Interviewer: The target is a beta-lactamase hydrolase domain-containing protein from Stutzerimonas nitrititolerans: MDIPIVRHDDAFATTGQLCLHDLDRVVAAGFRSILCNRPDGEGGAEQPGSEALSVRAEQLGLAFAYLPIPSVDVGEDEVRAFARVLELLPKPVLAFCRTGRRSSRLHERYLADFTSYAAPRVQESAC

The starting binder is a nanobody, numbered sequentially rather than by an antibody scheme: QVQLQESGGGLVQPGGSLRLSCAASGSLSDMFLIGWYRQAPGKQREQVATILFRFSIIYADSVKGRFTISRDNAKNTVYLQMNSLKPEDTAVYYCNAEDLRGGKLQPDSWGQGTQVTVSS

Backbone model:
Amino acid sequence: MDIPIVRHDDAFATTGQLCLHDLDRVVAAGFRSILCNRPDGEGGAEQPGSEALSVRAEQLGLAFAYLPIPSVDVGEDEVRAFARVLELLPKPVLAFCRTGRRSSRLHERYLADFTSYAAPRVQESAC
Amino acid sequence: QVQLQESGGGLVQPGGSLRLSCAASGSLSDMFLIGWYRQAPGKQREQVATILFRFSIIYADSVKGRFTISRDNAKNTVYLQMNSLKPEDTAVYYCNAEDLRGGKLQPDSWGQGTQVTVSS
Repeated sequence: MDIPIVRHDDAFATTGQLCLHDLDRVVAAGFRSILCNRPDGEGGAEQPGSEALSVRAEQLGLAFAYLPIPSVDVGEDEVRAFARVLELLPKPVLAFCRTGRRSSRLHERYLADFTSYAAPRVQESAC
Repeated sequence: QVQLQESGGGLVQPGGSLRLSCAASGSLSDMFLIGWYRQAPGKQREQVATILFRFSIIYADSVKGRFTISRDNAKNTVYLQMNSLKPEDTAVYYCNAEDLRGGKLQPDSWGQGTQVTVSS
């Protein structure tokens, strides 16, 4: 895996664009889920499709979610959607976009805006 | 806001199968999420199976390999095929949907629930 992984906490890390062959290393690094924040088609023909990545992730026993975020200027509703997805995904989660910046911004906003708000839903599903 | 109605619950023996349906009053196309939760007596509601944004599917570990979620967008219906049922699957099963239209997350919708009882 040539792209650095930035670990934000025990449950969440970010990286740049993943390719199909990277997913074996994602498993070896101990992640249980991949979150794709990069809109399909953004990088043209050279960008791996999210659905192809999802098929490979499933083969490897990884959960996969697609939540496209078009810019680092994330809105309140995108942060709420992120919080819902994070509640559902097995941890730890590796999120990616082109460089990891959008995924990192989502997580920063989630921690600032939703730590107490998200807790009741997580608490209902913790067990 | 879409209205949801579950059906297909009932009494079944261990090892049996049931297929739950969730009919929506409006379009399920482009739903941010739609799926199934369950709540057993004295327990907190737990996620069972969820379709996230077009194609991503998340199952609870306890149902992987036994349950399959699917949807029919033309019929505005989501299904939960439950195989190899166990007594611990006994619960009220709820359909849940949440919409993200034009970048705005709408209030989520819940059905009334359908009882599934697995006993010998």

How does it sit?

Designer: All structures and binding changes here are computed, not measured. In CDR2, Phe53, Phe55 and Ser56 meet the target strand around Tyr66, Arg54 pairs with target Asp40, and Thr50, Leu52 and Ile58 gather around target Leu88. Phe32 in CDR1 rests on the helix bearing that leucine, and CDR3's Asn96 and Glu98 engage the helix's Arg84. This is our first template, the best design so far, against which a mutant is judged.

Interviewer: Evaluate p.Thr50Arg, p.Ile58Val and p.Leu105Phe together: better binder, worse, or equivalent?

Designer: A far worse predicted binder. Thr50 and Ile58 normally touch target Leu88, and CDR3's Leu105 touches target Asp77 and Arg80, but the mutant cannot be placed reliably. Arginine may suit that greasy patch poorly, though no replacement is isolated.

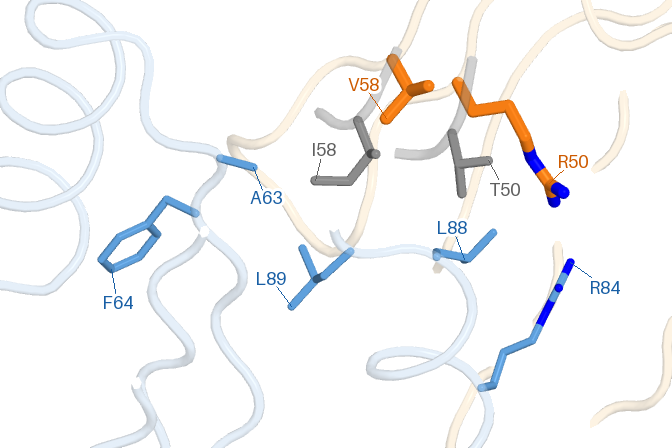
Replacements p.Ile58Val and p.Thr50Arg near target Arg84, Leu88 and Leu89, with old side chains gray, new ones orange and target residues blue. Only one of the repeated predictions is pictured each time, with dashes for its possible hydrogen bonds; the text counts only contacts that most of the models share.

Interviewer: Briefly: p.Phe32His, p.Phe53Trp, p.Phe55Glu and binding?

Designer: They impair it, as modelled. The pose shifts, His32 and Glu55 lose their predecessors' steady contacts, and Trp53 keeps target Tyr66 but not Pro68. Making two packed rings polar may contribute.

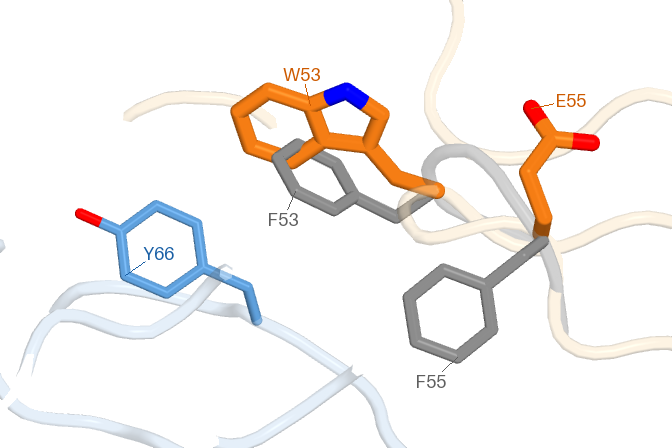
Replacements p.Phe55Glu and p.Phe53Trp by target Tyr66, with the old binder overlaid on the new pose.

Interviewer: Should p.Ile58Leu go into affinity maturation?

Designer: No; it is predicted to undermine binding. Leucine keeps target Leu88 and Leu89, but nearby Phe55 loses target Ser50, Glu51 and Phe64. The different branching may disturb CDR2's fit in this template.

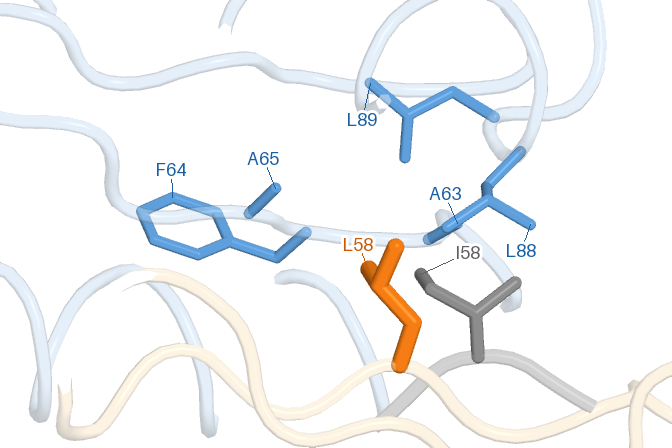
Replacement p.Ile58Leu near target Leu88 and Leu89.

Interviewer: What does p.Leu33Phe, in CDR1, do to binding?

Designer: It weakens predicted binding. Leucine only grazes target Arg84, whereas the ring packs against Arg84, Val85 and Leu88. However, binder Leu52 loses target Leu88, so the added bulk may crowd a neighbour.

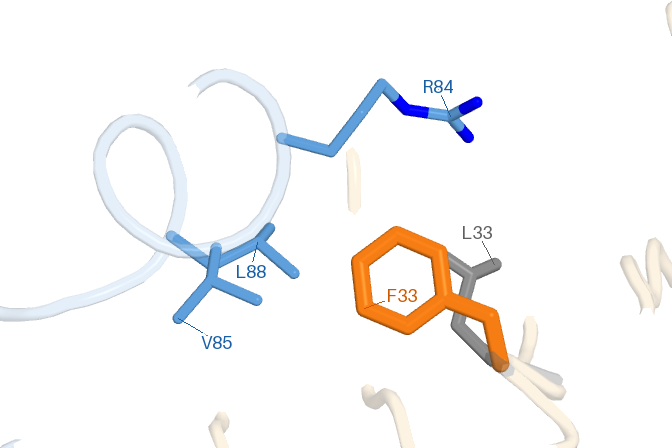
Replacement p.Leu33Phe beside target Arg84, Val85 and Leu88.

Interviewer: Are p.Leu52Phe, p.Arg54Asn and p.Ile57Tyr expected to enhance or reduce affinity?

Designer: They are expected to reduce it greatly. CDR2 docks differently: Phe52 leaves target Leu88 for Ala81 and Arg84, and neutral Asn54 forfeits the salt bridge to target Asp40. Tyr57 gains packing and a backbone hydrogen bond with target Tyr66, apparently too little compensation.

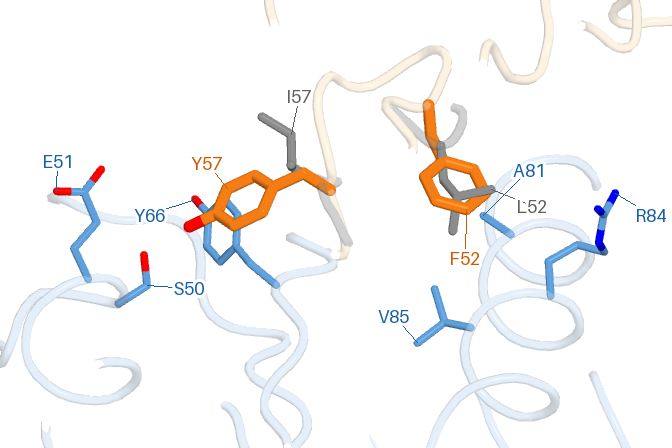
Replacements p.Leu52Phe and p.Ile57Tyr near target Tyr66, Ala81, Arg84 and Val85, with the old binder overlaid on the new pose.

Interviewer: Evaluate p.Leu52Ile, p.Phe55Gly and p.Gln106Ser: better, worse, or equivalent?

Designer: A better predicted binder, and the new template. The pose shifts: Ile52 adds target Ala65 to Val85 and Leu88, Leu33 reaches target Leu88, and Ser56 trades its hydrogen bond to target Tyr66 for backbone pairing with Phe64. Gly55 gives up the ring's packing, perhaps letting CDR2 settle against the strand. CDR3 position 106 has no steady contact either way. Credit belongs to the set.

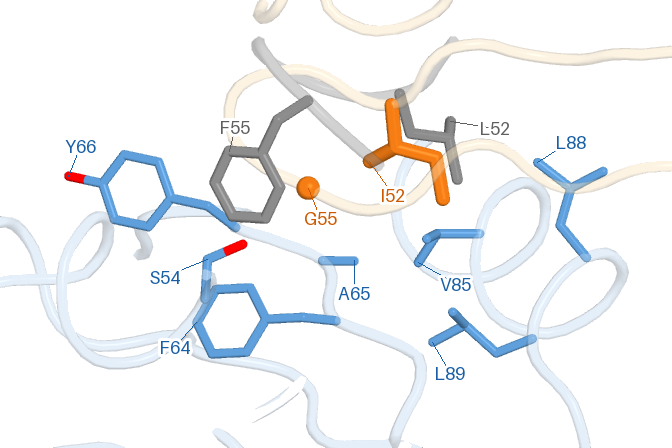
Replacements p.Phe55Gly and p.Leu52Ile near target Phe64, Ala65, Val85 and Leu88, with the old binder overlaid on the new pose.

Interviewer: Briefly: p.Leu100Phe and binding?

Designer: It improves predicted binding and joins the template. This CDR3 leucine merely brushes target Pro68, while phenylalanine packs against target Leu67, Glu78 and Ala81, plausibly filling space between strand and helix. Binder Leu105 also gains contacts with target Asp77 and Ala81.

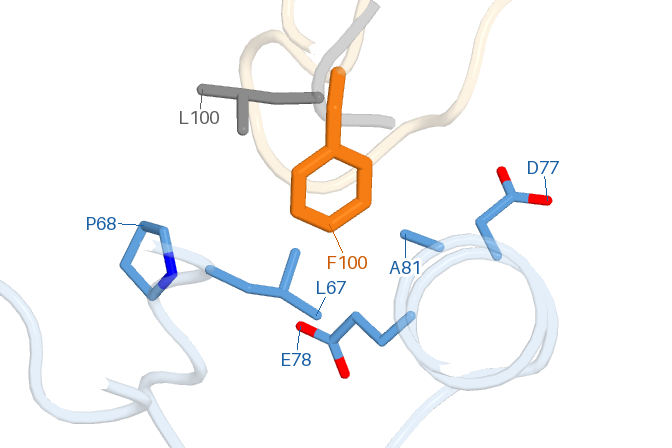
Replacement p.Leu100Phe among target Leu67, Pro68, Glu78 and Ala81.

Interviewer: Should p.Gly102Ser go into affinity maturation?

Designer: Optional; predicted binding seems unaffected, so the template stays. Neither residue at this CDR3 position holds the target, and Glu98 losing its packing on target Arg84 appears to cost little.

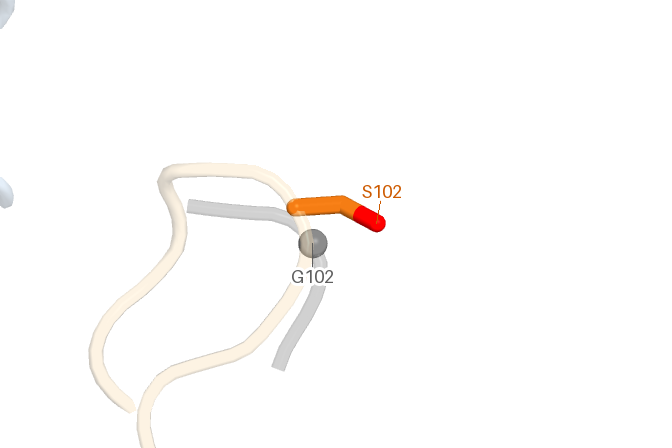
Replacement p.Gly102Ser, with no target residue close enough to draw.

Interviewer: What do p.Thr50Asp, p.Arg54Lys and p.Ser56Phe do to binding?

Designer: They weaken it severely in the prediction, leaving no dependable pose. The original CDR2 residues engage target Leu88, Asp40 and Phe64, respectively. Charge beside leucine, a shorter basic side chain or bulk against the strand could each be responsible.

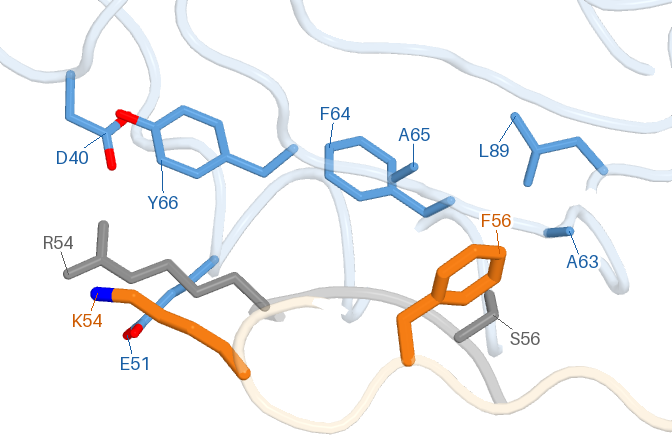
Replacements p.Ser56Phe and p.Arg54Lys near target Asp40, Ala63 and Phe64, with the mutant overlaid on the template's pose.

Interviewer: Are p.Ile52Val, p.Phe53Trp and p.Ser56Thr expected to enhance or reduce affinity?

Designer: They are expected to reduce it sharply. Smaller Val52 keeps target Ala65 but loses Leu88. Yet Trp53 adds target Pro68 and Thr56 preserves the hydrogen bonds to target Phe64, so the contacts hardly explain so large a drop.

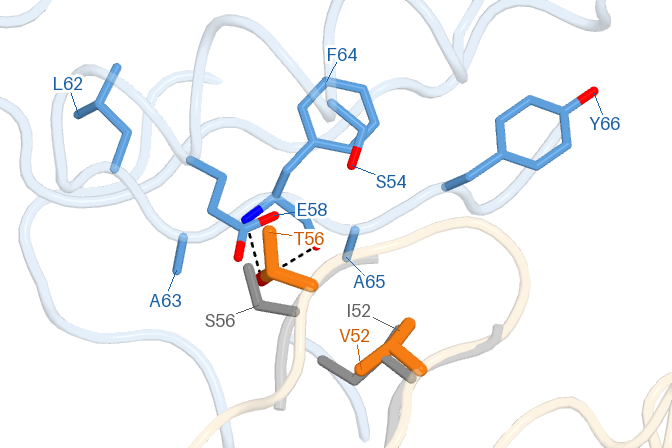
Replacements p.Ser56Thr and p.Ile52Val beside target Ala63, Phe64 and Ala65.

Interviewer: Evaluate p.Phe100Met: better, worse, or equivalent?

Designer: A worse predicted binder. Methionine only skims target Leu67 and Ala81, where the ring packs, and Leu105 loses that alanine too. Like leucine, it seems to fill this space less well than a broad, rigid ring.

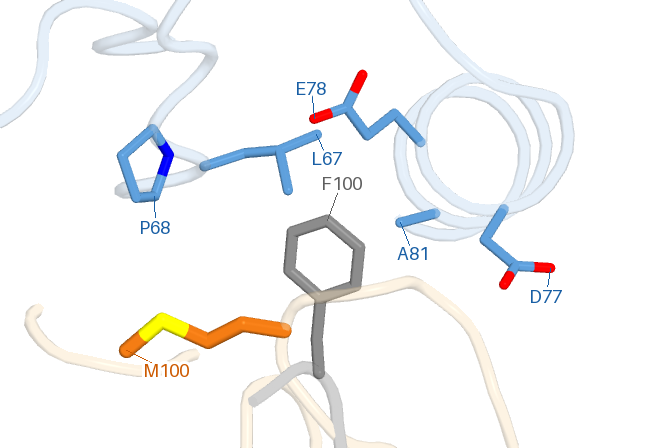
Replacement p.Phe100Met near target Leu67, Glu78 and Ala81.

Interviewer: Briefly: p.Leu33Glu and binding?

Designer: It badly impairs modelled binding. Glutamate forms a salt bridge with target Arg84 but abandons leucine's packing on Arg84 and Leu88. The ion pair probably cannot repay putting charge beside a hydrophobic patch.

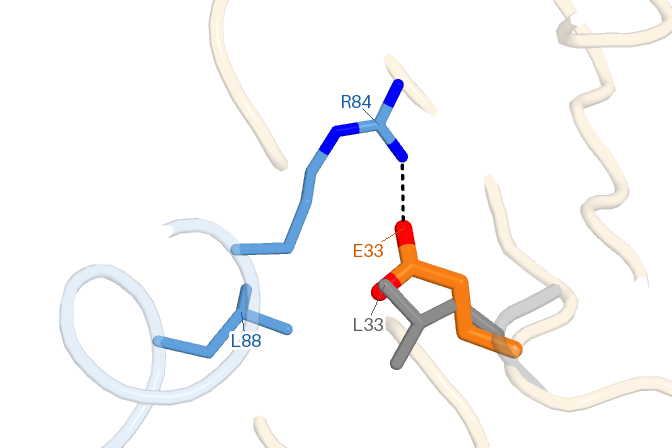
Replacement p.Leu33Glu beside target Arg84 and Leu88.

Interviewer: Should p.Gly103Ser go into affinity maturation?

Designer: No; it appears to undermine predicted binding. Serine loses glycine's faint contact with target Asp77 and Glu78. Binder Arg101 gains Asp77, but Phe100 loses target Glu78 and Ala81, and Ile52 loses target Leu88. Glycine may permit the CDR3 shape that seats Phe100.

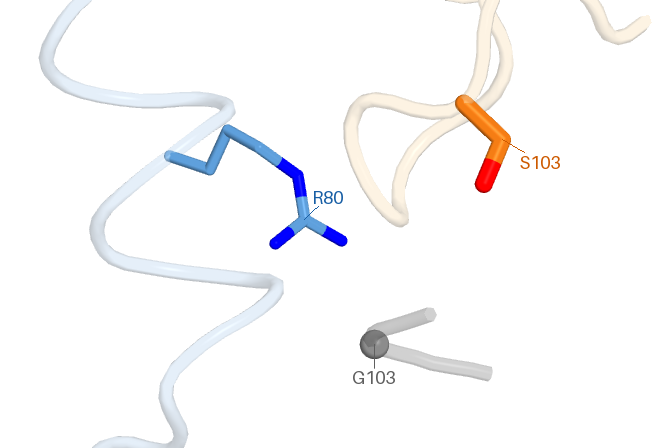
Replacement p.Gly103Ser near target Arg80, with the old binder overlaid on the new pose.

Interviewer: What does p.Ile58Pro do to binding?

Designer: It weakens computed binding. Proline packs on target Leu88, which isoleucine only brushes in this template, so contacts don't explain the loss. Its constrained backbone might strain CDR2.

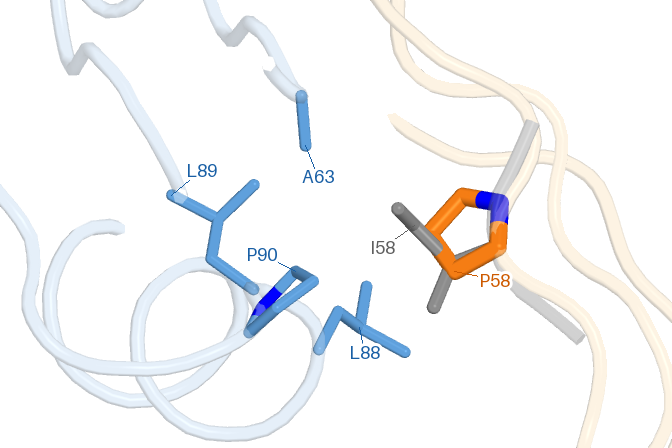
Replacement p.Ile58Pro near target Leu88, Leu89 and Pro90.

Interviewer: Is p.Glu98Tyr expected to enhance or reduce affinity?

Designer: It is expected to enhance it, and enters the template. Tyrosine surrenders the salt bridge to target Arg84 but packs on both Arg84 and Ala81, while Asn96 gains a hydrogen bond to that arginine and Arg54 reaches target Glu51. Leu105 loses target Asp77 and Arg80. Aromatic rings often sit well against arginine, which may outweigh these losses.

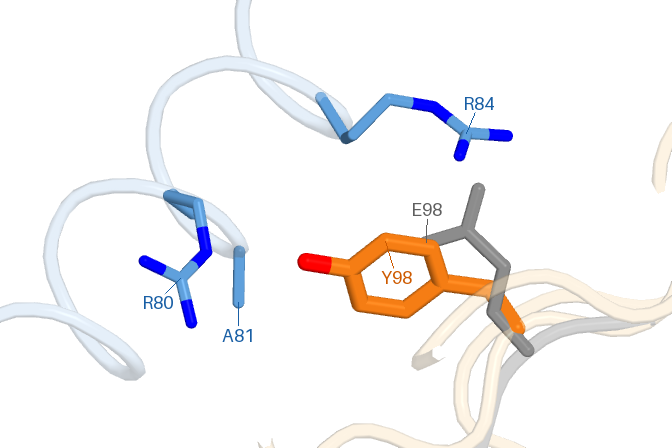
Replacement p.Glu98Tyr beside target Arg80, Ala81 and Arg84.

Interviewer: Evaluate p.Ile58Leu on this template: better, worse, or equivalent?

Designer: Equivalent, as predicted, so isoleucine stays. Leucine adds target Leu89 and Pro90 to Leu88, but Ile52 loses Leu88 and Arg54 loses target Glu51. Its earlier penalty came with lost contacts of Phe55, now absent, suggesting context matters.

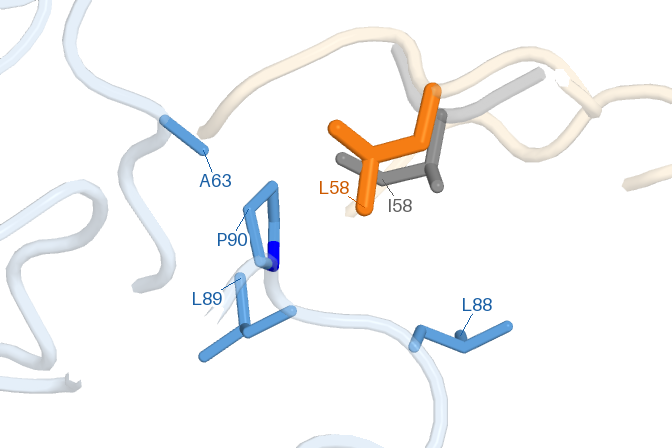
Replacement p.Ile58Leu near target Ala63, Leu88, Leu89 and Pro90.

Interviewer: Which design comes out best?

Designer: The one carrying p.Leu52Ile, p.Phe55Gly, p.Glu98Tyr, p.Leu100Phe and p.Gln106Ser, predicted to bind far better than the start, with a confidently modelled interface: QVQLQESGGGLVQPGGSLRLSCAASGSLSDMFLIGWYRQAPGKQREQVATIIFRGSIIYADSVKGRFTISRDNAKNTVYLQMNSLKPEDTAVYYCNAYDFRGGKLSPDSWGQGTQVTVSS

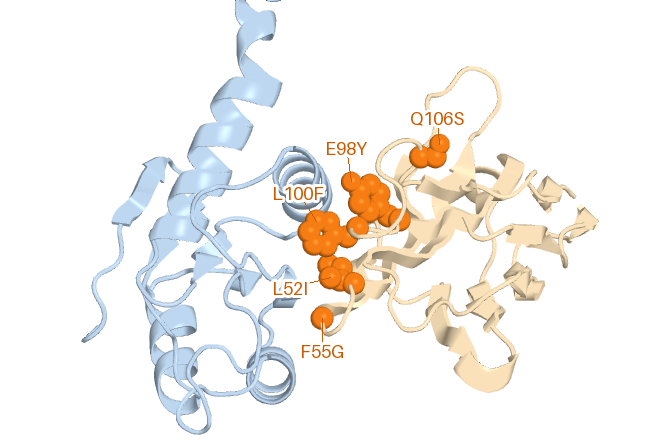
The final complex, target pale blue and binder pale orange, with side chains that differ from the start as orange spheres.

Interviewer: So what does this target want from a binder?

Designer: The predictions favor uncharged, moderately sized side chains around target Leu88, from binder Leu33, Thr50, Ile52 and Ile58. They favor aromatic rings near target Ala81, from Phe32, Tyr98 and Phe100, with Tyr37, Asn96 and Asp108 supplying polar partners for target Arg84. Along the target strand, the favored design pairs small Ser56, next to Gly55, with Phe64 and rests Phe53 on Tyr66, while Arg54 bridges to target Asp40 and Glu51.

They disfavor charge or extra bulk at binder position 33, proline at 58, losing the ring at 100 and serine in place of Gly103. Charge at 50 is suspect, though it appears only in combinations. A new contact or salt bridge is no guarantee when it displaces existing packing.